# Minibinder variants against a Myxococcota macro domain-containing protein

The target is a macro domain-containing protein from Myxococcota.

Target sequence: MPTLFTKGDLFNEPGISAFAHGCDCAGGMSAGVAAAFKKRWPRMFEEYAVRCQDGRFKLGDVFVWNEGKETVFNLAIQEHWKKKAKYPALVTALEKMLPLAEAAGIETIGLPRIGAGLGGLDFPRVKRILTDVAAGSRVALVVFDQYIRKAPPAAT

Starting binder sequence: DDEDEEAELKFRFMKILKELFEYAEKNKDKKLAKLVNEAILEFENNGDIYNMEALEKVLKYLKSQ

The two are predicted to dock like this:
Amino acid sequence: MPTLFTKGDLFNEPGISAFAHGCDCAGGMSAGVAAAFKKRWPRMFEEYAVRCQDGRFKLGDVFVWNEGKETVFNLAIQEHWKKKAKYPALVTALEKMLPLAEAAGIETIGLPRIGAGLGGLDFPRVKRILTDVAAGSRVALVVFDQYIRKAPPAAT
Amino acid sequence: DDEDEEAELKFRFMKILKELFEYAEKNKDKKLAKLVNEAILEFENNGDIYNMEALEKVLKYLKSQ
Repeated sequence: MPTLFTKGDLFNEPGISAFAHGCDCAGGMSAGVAAAFKKRWPRMFEEYAVRCQDGRFKLGDVFVWNEGKETVFNLAIQEHWKKKAKYPALVTALEKMLPLAEAAGIETIGLPRIGAGLGGLDFPRVKRILTDVAAGSRVALVVFDQYIRKAPPAAT
Repeated sequence: DDEDEEAELKFRFMKILKELFEYAEKNKDKKLAKLVNEAILEFENNGDIYNMEALEKVLKYLKSQ
């Protein structure tokens, strides 16, 4: 599927109930976009932190969280927030994520600017990686590359 | 090996903001932590390190201390 790059608010877009983001392996989901994920799914953070402590979340791993009708793919792309994220880890994690999403019947995954903030990756290169990895999948990636705050979607 | 200077500057800048956030959390300065987190969010959401609004709020707060 083609990857879409759009403006919006990842957490308040109608039709987005599956999410992915980049994580470090050290339990540092504490600032920026990562803190927004922690705030929305605090029980997900608690399990993520345990996996980090136990060495069960390493570069290239995917930790899947299901809560209600929402799914979050936590992608291990960075060892620690003081170090840059790694492109091979991003690729490996995306390649694991897409079959998992397909098996779960997920058609669309919303992402922020994965790896480009505190991860220090070059976003143009990240965009090419996302587009290339998703090209052979039934899953459409929707990347919110410019934030526009939206009101929460109305119940339908 | 000509690294993208802009990408390296952005990474160094984000590390400074994260260090400042960690400092604010360690000292229980909730206002500073909130302002710094808003600056981190703004950059992560839009990728524009030249938007001074969030940084100006951090600086104004620090000067008032």

All structures and binding outcomes are predictions from computer-modelled interfaces, not measurements.

## Variant 1

K15M, F21Q, N37L and G47E: a much worse predicted binder than the starting design, which remains the running best. Originally, binder F21 rests against target S30 and A31, and N37 hydrogen-bonds to the target G32 backbone, which a leucine side chain cannot do. K15 and G47 only graze the target. The variant has no reliable pose, so its contacts are unknown.

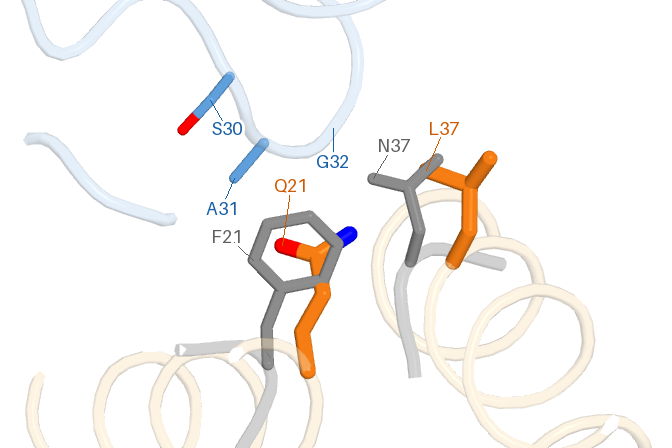
F21Q and N37L near target S30, A31 and G32, with old side chains gray, new ones orange and target residues blue. The close-ups each come from a single predicted structure, whose polar contacts are dashed; only those that persist from model to model count as bonds in the text.

## Variant 2

The predicted effect of E8D, F11L, E19Q and L41N on target engagement is a large reduction. The mutations shorten binder E8, which forms a salt bridge with target K84, and remove the ring lying against target K83, K84, G119 and G120. They also alter the contact with target W81 and put a polar group at position 41, facing target G32 and V33. The new pose is uncertain.

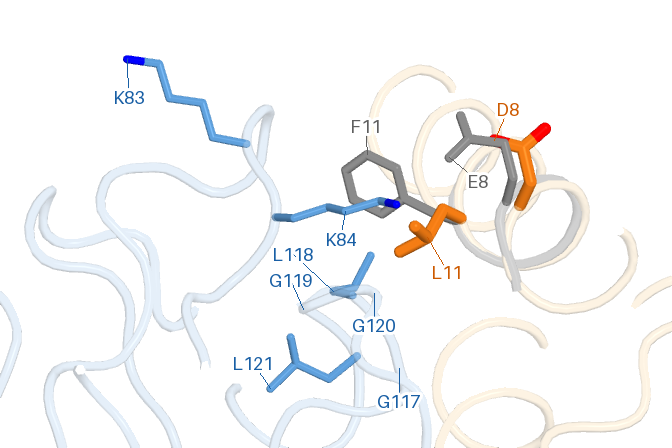
F11L and E8D, overlaid on the earlier pose, near target K83, K84 and G117–L121.

## Variant 3

Predicted affinity for the M14L, I40L, E44D and N46S variant falls sharply, and its placement is unresolved. In the running best, binder M14 and I40 touch target L118, E44 hydrogen-bonds to the target V33 and L118 backbones, and N46 to that of target Y147. The substitutions are conservative, but aspartate may be too short to bridge both partners of E44.

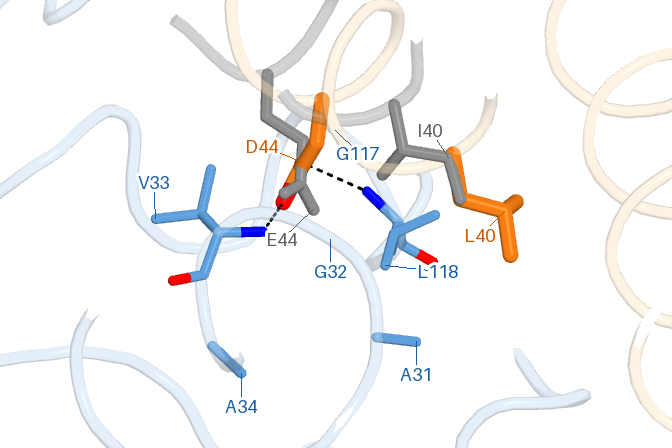
E44D and I40L near target A31–A34, G117 and L118.

## Variant 4

The D4N, F11D, L41M and F43L variant is compared with the running best, and its modelled binding is judged far worse. Neutralizing binder D4 should relieve repulsion from target D122. However, F11D trades a broad nonpolar surface for a small charge, while L41M and F43L reshape contacts with target V33 and G117, respectively. No dependable pose emerges to separate these effects.

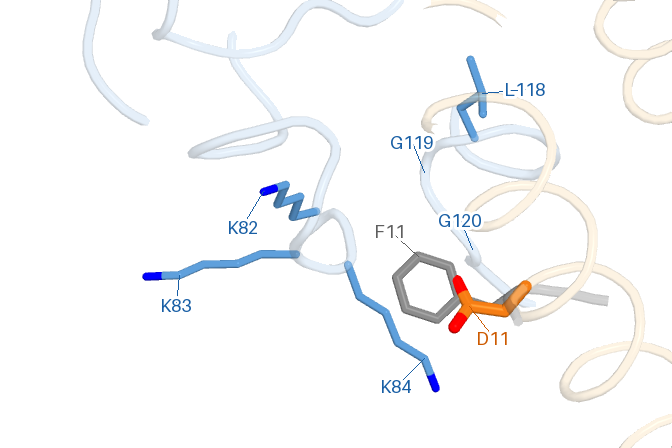
F11D, overlaid on the earlier pose, near target K82–K84 and L118–G120.

## Variant 5

E8K and E19D: a worse predicted binder. Lysine replaces the acidic partner of target K84 with a like charge, and aspartate shortens a side chain that lies against target W81. Either could contribute, although the variant's position on the target is unclear.

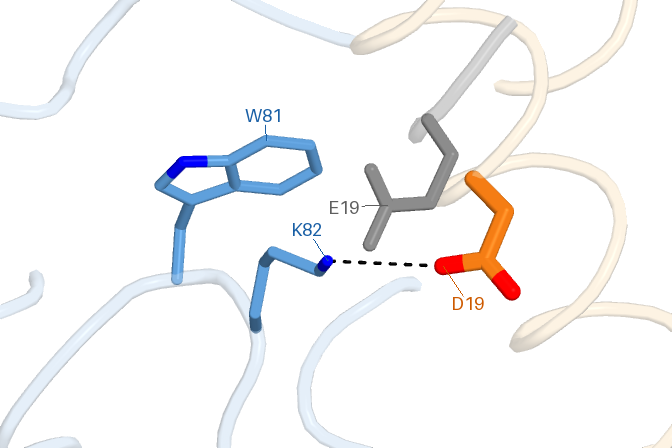
E19D near target W81 and K82.

## Variant 6

With F11H and K18V, modelled target engagement is greatly reduced relative to the running best, and no pose is trustworthy. Histidine offers a smaller, more polar ring to target K83, K84, G119 and G120. Valine cannot reproduce the hydrogen bond from binder K18 to target S30 and may not reach target W81 and L118.

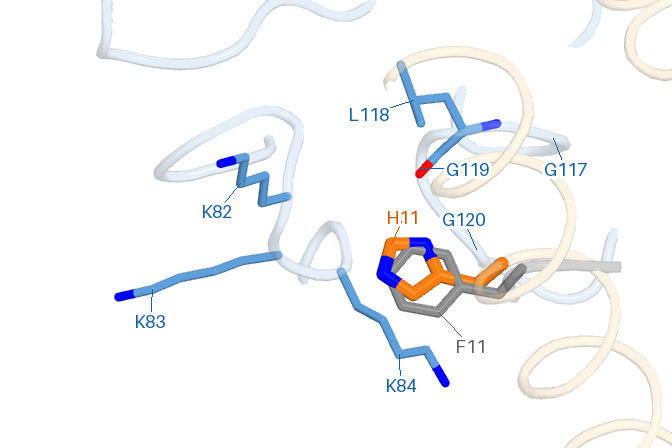
F11H near target K82–K84 and G117–G120.

## Variant 7

Predicted affinity for the F11V and L41Q variant drops steeply. Valine has much less surface to lay against target G119 and G120, and glutamine brings polarity to the nonpolar contact with target V33. Weaker packing on both binder helices is a plausible cause, but the pose is too uncertain to confirm it.

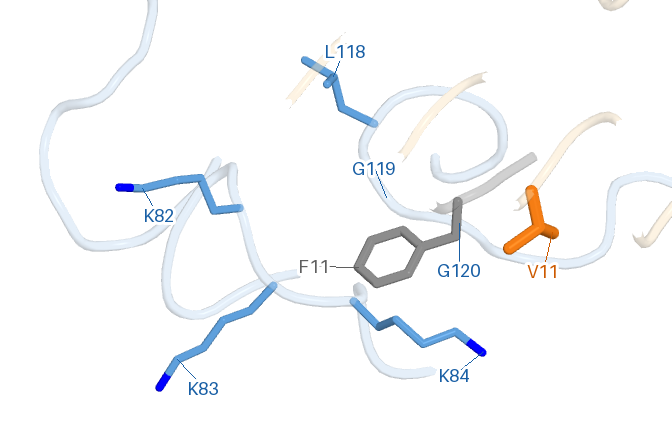
F11V near target K82–K84 and L118–G120.

## Variant 8

The A7T and N45M variant is judged better in predicted binding and becomes the running best. Binder A7 has no steady contact, whereas threonine touches target D122 and hydrogen-bonds to it. Methionine keeps the contact of N45 with target Y147 and also reaches target V33. Both new side chains suit their neighbours, so either may account for the gain.

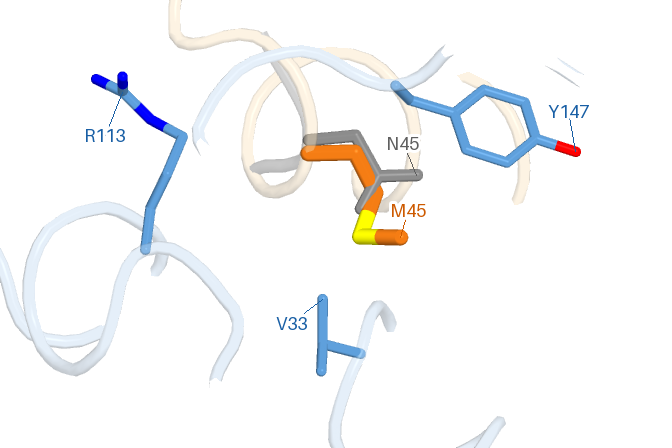
N45M near target V33, R113 and Y147.

## Variant 9

M14I, N37L, N46W and G47W: a far worse predicted binder, with no well-defined pose. Beforehand, binder M14 contacts target G117 and L118, while N37 and N46 hydrogen-bond to the backbones of target G32 and Y147. Losing these amides may be costly, and adjacent tryptophans may crowd the end of helix 2, where G47 skims target R113.

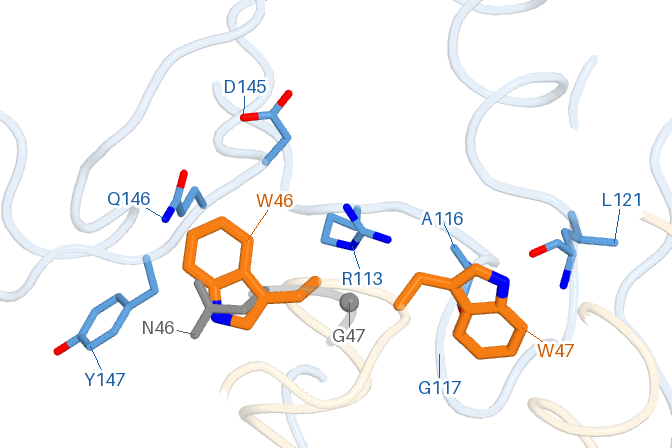
N46W and G47W, overlaid on the earlier pose, near target R113, G117 and D145–Y147.

## Variant 10

F11Y and L41F improve predicted target engagement, and both are carried forward. Binder Y11 retains contact with target K84 and G120, though not K83 or G119. F41 keeps target G32 and V33 and adds A36 and Y147, suggesting that the larger ring fills this nonpolar patch better. The gain, which belongs to the pair, comes despite binder I40 and E44 losing their packing against target L118.

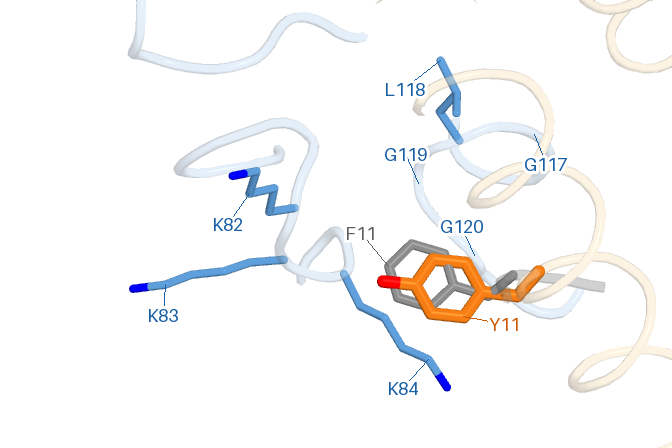
F11Y near target K82–K84 and G117–G120.

## Variant 11

Predicted affinity for the Y11H, K18A, E44R and M45F variant decreases greatly. The mutations shrink the ring beside target K84, remove the reach to target S30 and W81, and add bulk beside target V33 and Y147. Arginine also cannot accept backbone hydrogen bonds as binder E44 presumably does. The resulting interface cannot be modelled reliably.

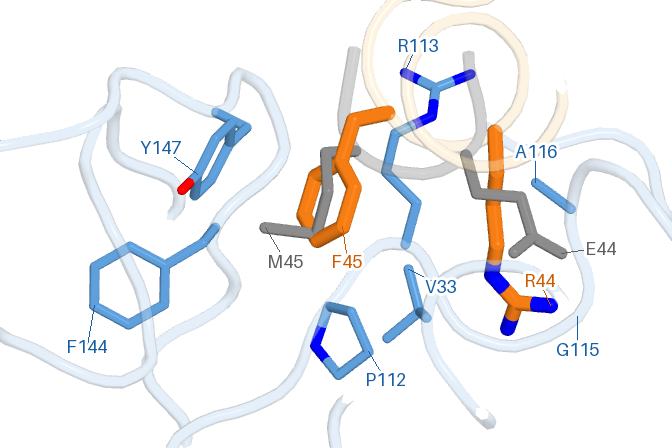
M45F and E44R near target V33, P112, R113 and Y147.

## Variant 12

The M14G, K15Q, K18M and N37S variant is judged better in modelled binding, making it the running best. Binder Q15 still lies against target W81, and its backbone hydrogen bond moves from target K82 to W81. M18 gives up target S30 and A31 but keeps W81 and L118, which suit an uncharged chain. S37 preserves the bond to target G32 and adds contact with A31.

Glycine removes most of the packing at position 14, so that packing appears dispensable here. Elsewhere, binder Y11 gains a hydrogen bond to the target K82 backbone, I40 exchanges target A31 for L118, and F41 reaches target F11. No single mutation can be credited.

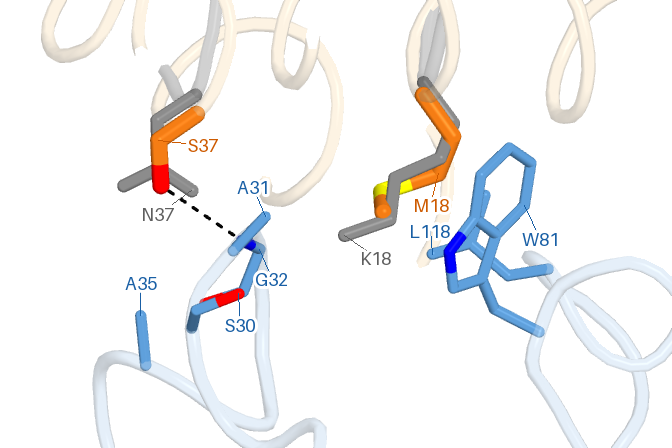
K18M and N37S near target S30–G32, W81 and L118.

## Variant 13

F21L, E44S, M45F and G47A: a much worse predicted binder. Binder L21 only brushes target A31, and S44 bonds to the target V33 backbone but loses G117 and L118. The bonds from binder Y11 to target K82 and from S37 to target G32 also disappear. These losses apparently outweigh new contacts, including those of F45 with target A36 and P112. Position 47 still grazes target R113.

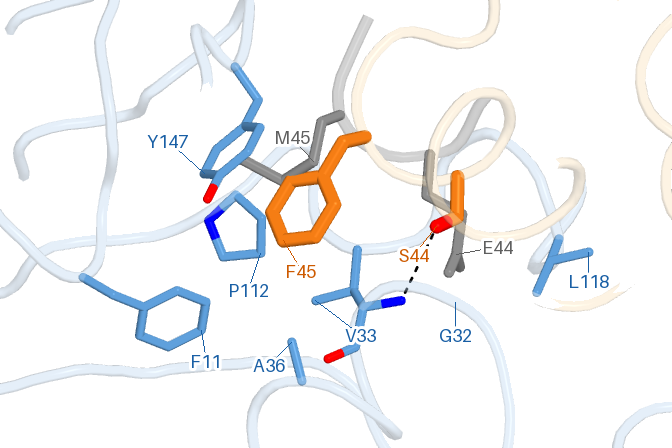
M45F and E44S near target G32, V33, A36, P112, L118 and Y147.

## Variant 14

With K10E and F43N, predicted target engagement is reduced relative to the running best. Binder position 10, previously without steady contact, gains a salt bridge to target R113. However, N43 only skims target G117, where phenylalanine rested, and E44 loses both its G117 contact and its bond to the target L118 backbone. The salt bridge seemingly does not compensate.

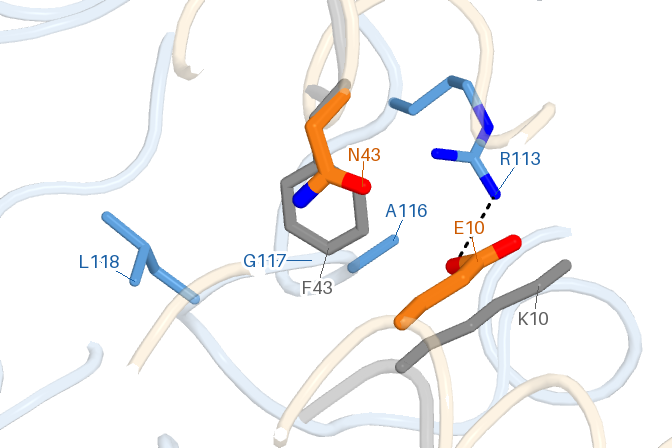
F43N and K10E near target R113 and A116–L118.

## Variant 15

Predicted affinity for the F21H and F43N variant goes down. Binder H21 keeps target S30 and A31 and adds a hydrogen bond to the S30 backbone, but N43 has no steady contact. Binder F41 loses target F11, and E44 again loses its bond to target L118. The F43 ring may help seat helix 2, although F43N is not tested alone.

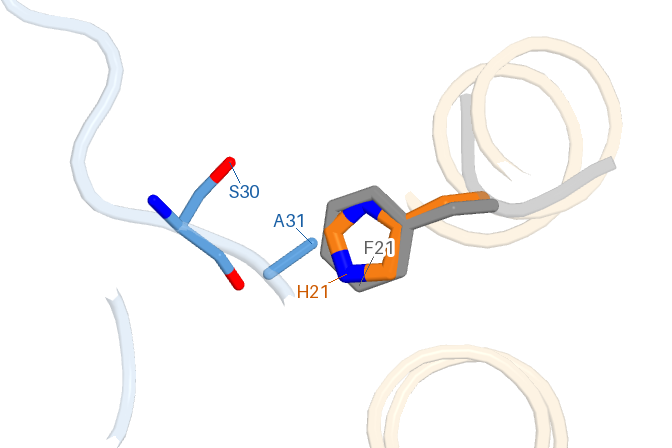
F21H near target S30 and A31.

## Variant 16

The K10E and D48L variant is judged worse in predicted binding. Binder E10 only grazes target R113, and neither side chain at position 48 makes steady contact. Binder E42 gains a salt bridge with target R149, but E44 exchanges its contacts with target G117 and the L118 backbone for a backbone bond to R113. Any harm appears indirect.

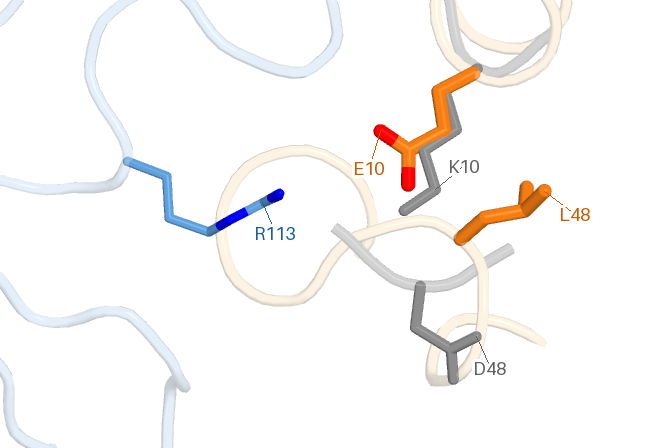
K10E and D48L near target R113.

## Variant 17

K10E, F21H, S37N and L59I: a worse predicted binder. Binder E10 makes only marginal contact with target R113, H21 loses target S30, and N37 keeps the bond to target G32 but loses A31. Position 59 stays off the interface. As in both earlier K10E variants, binder E44 loses target G117 and its bond to L118, which may explain the decline.

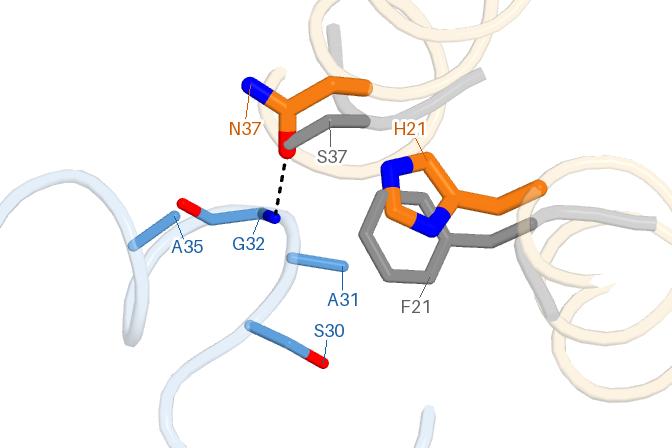
S37N and F21H near target S30–G32 and A35.

## Variant 18

With T7V, Y11F, E19K and S37D, predicted target engagement is comparable to the running best, which is retained. Binder V7 touches target D122 without a hydrogen bond, and F11 loses the bonds to the target K82 and K84 backbones while adding contact with K83. K19 largely leaves target W81, and D37 keeps the G32 bond but loses A31. The lost bonds may be dispensable, or offset by new packing.

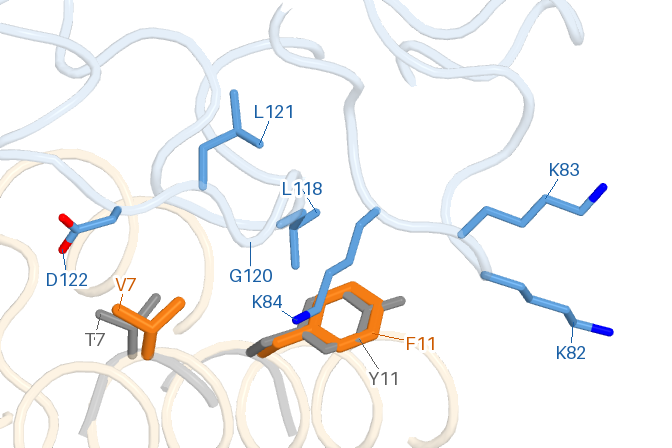
Y11F and T7V near target K82–K84, G120 and D122.

## Variant 19

Predicted affinity for the T7A and N46Q variant declines. Binder A7 loses the hydrogen bond and most contact with target D122, while the longer Q46 touches target Y147 without bonding to its backbone. Since variant 18 tolerates valine at position 7, lost packing there or the lost bond at position 46 is the likelier cause.

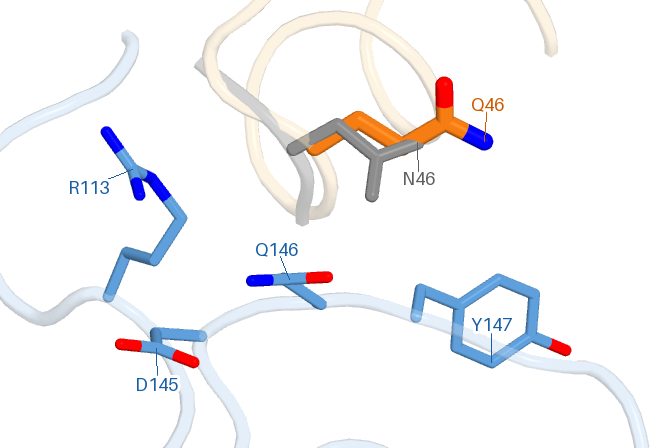
N46Q near target R113 and D145–Y147.

## Final design and target preferences

Variant 12 is the best overall, with a confidently modelled interface and far better predicted binding than the start. It carries A7T, F11Y, M14G, K15Q, K18M, N37S, L41F and N45M.

Final binder sequence: DDEDEETELKYRFGQILMELFEYAEKNKDKKLAKLVSEAIFEFEMNGDIYNMEALEKVLKYLKSQ

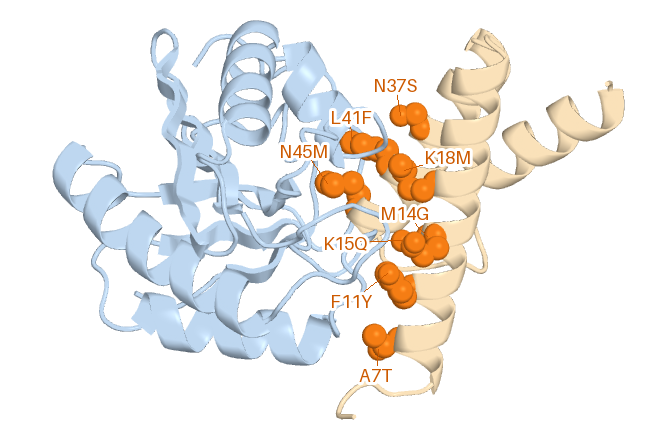
The final complex, with the target pale blue, the binder pale orange and side chains that differ from the start as orange spheres.

Because every variant combines mutations, preferences at single positions are inferences. On binder helix 1, the predictions favor threonine or valine at 7 against target D122, glutamate at 8 for target K84, and tyrosine or phenylalanine at 11 against target K84 and G120. Glutamine at 15 and methionine at 18 suit target W81, and phenylalanine at 21 covers target S30 and A31. Position 14 needs no side chain in this setting.

On helix 2, they favor a small polar residue at 37 to bond with target G32, isoleucine at 40 beside target L118, phenylalanine at 41 and methionine at 45 against target V33 and Y147, and phenylalanine at 43 over target G117. Glutamate at 44 bridges the target V33 and L118 backbones, and asparagine at 46 bonds to that of target Y147.

The predictions disfavor variants with smaller side chains at 11, leucine at 37, polar residues at 41 or 43, glutamate at 10, or replacements at 21, 44 or 46. An added salt bridge or hydrogen bond does not improve predicted binding in variants where binder E44 loses its hold on the target L118 backbone.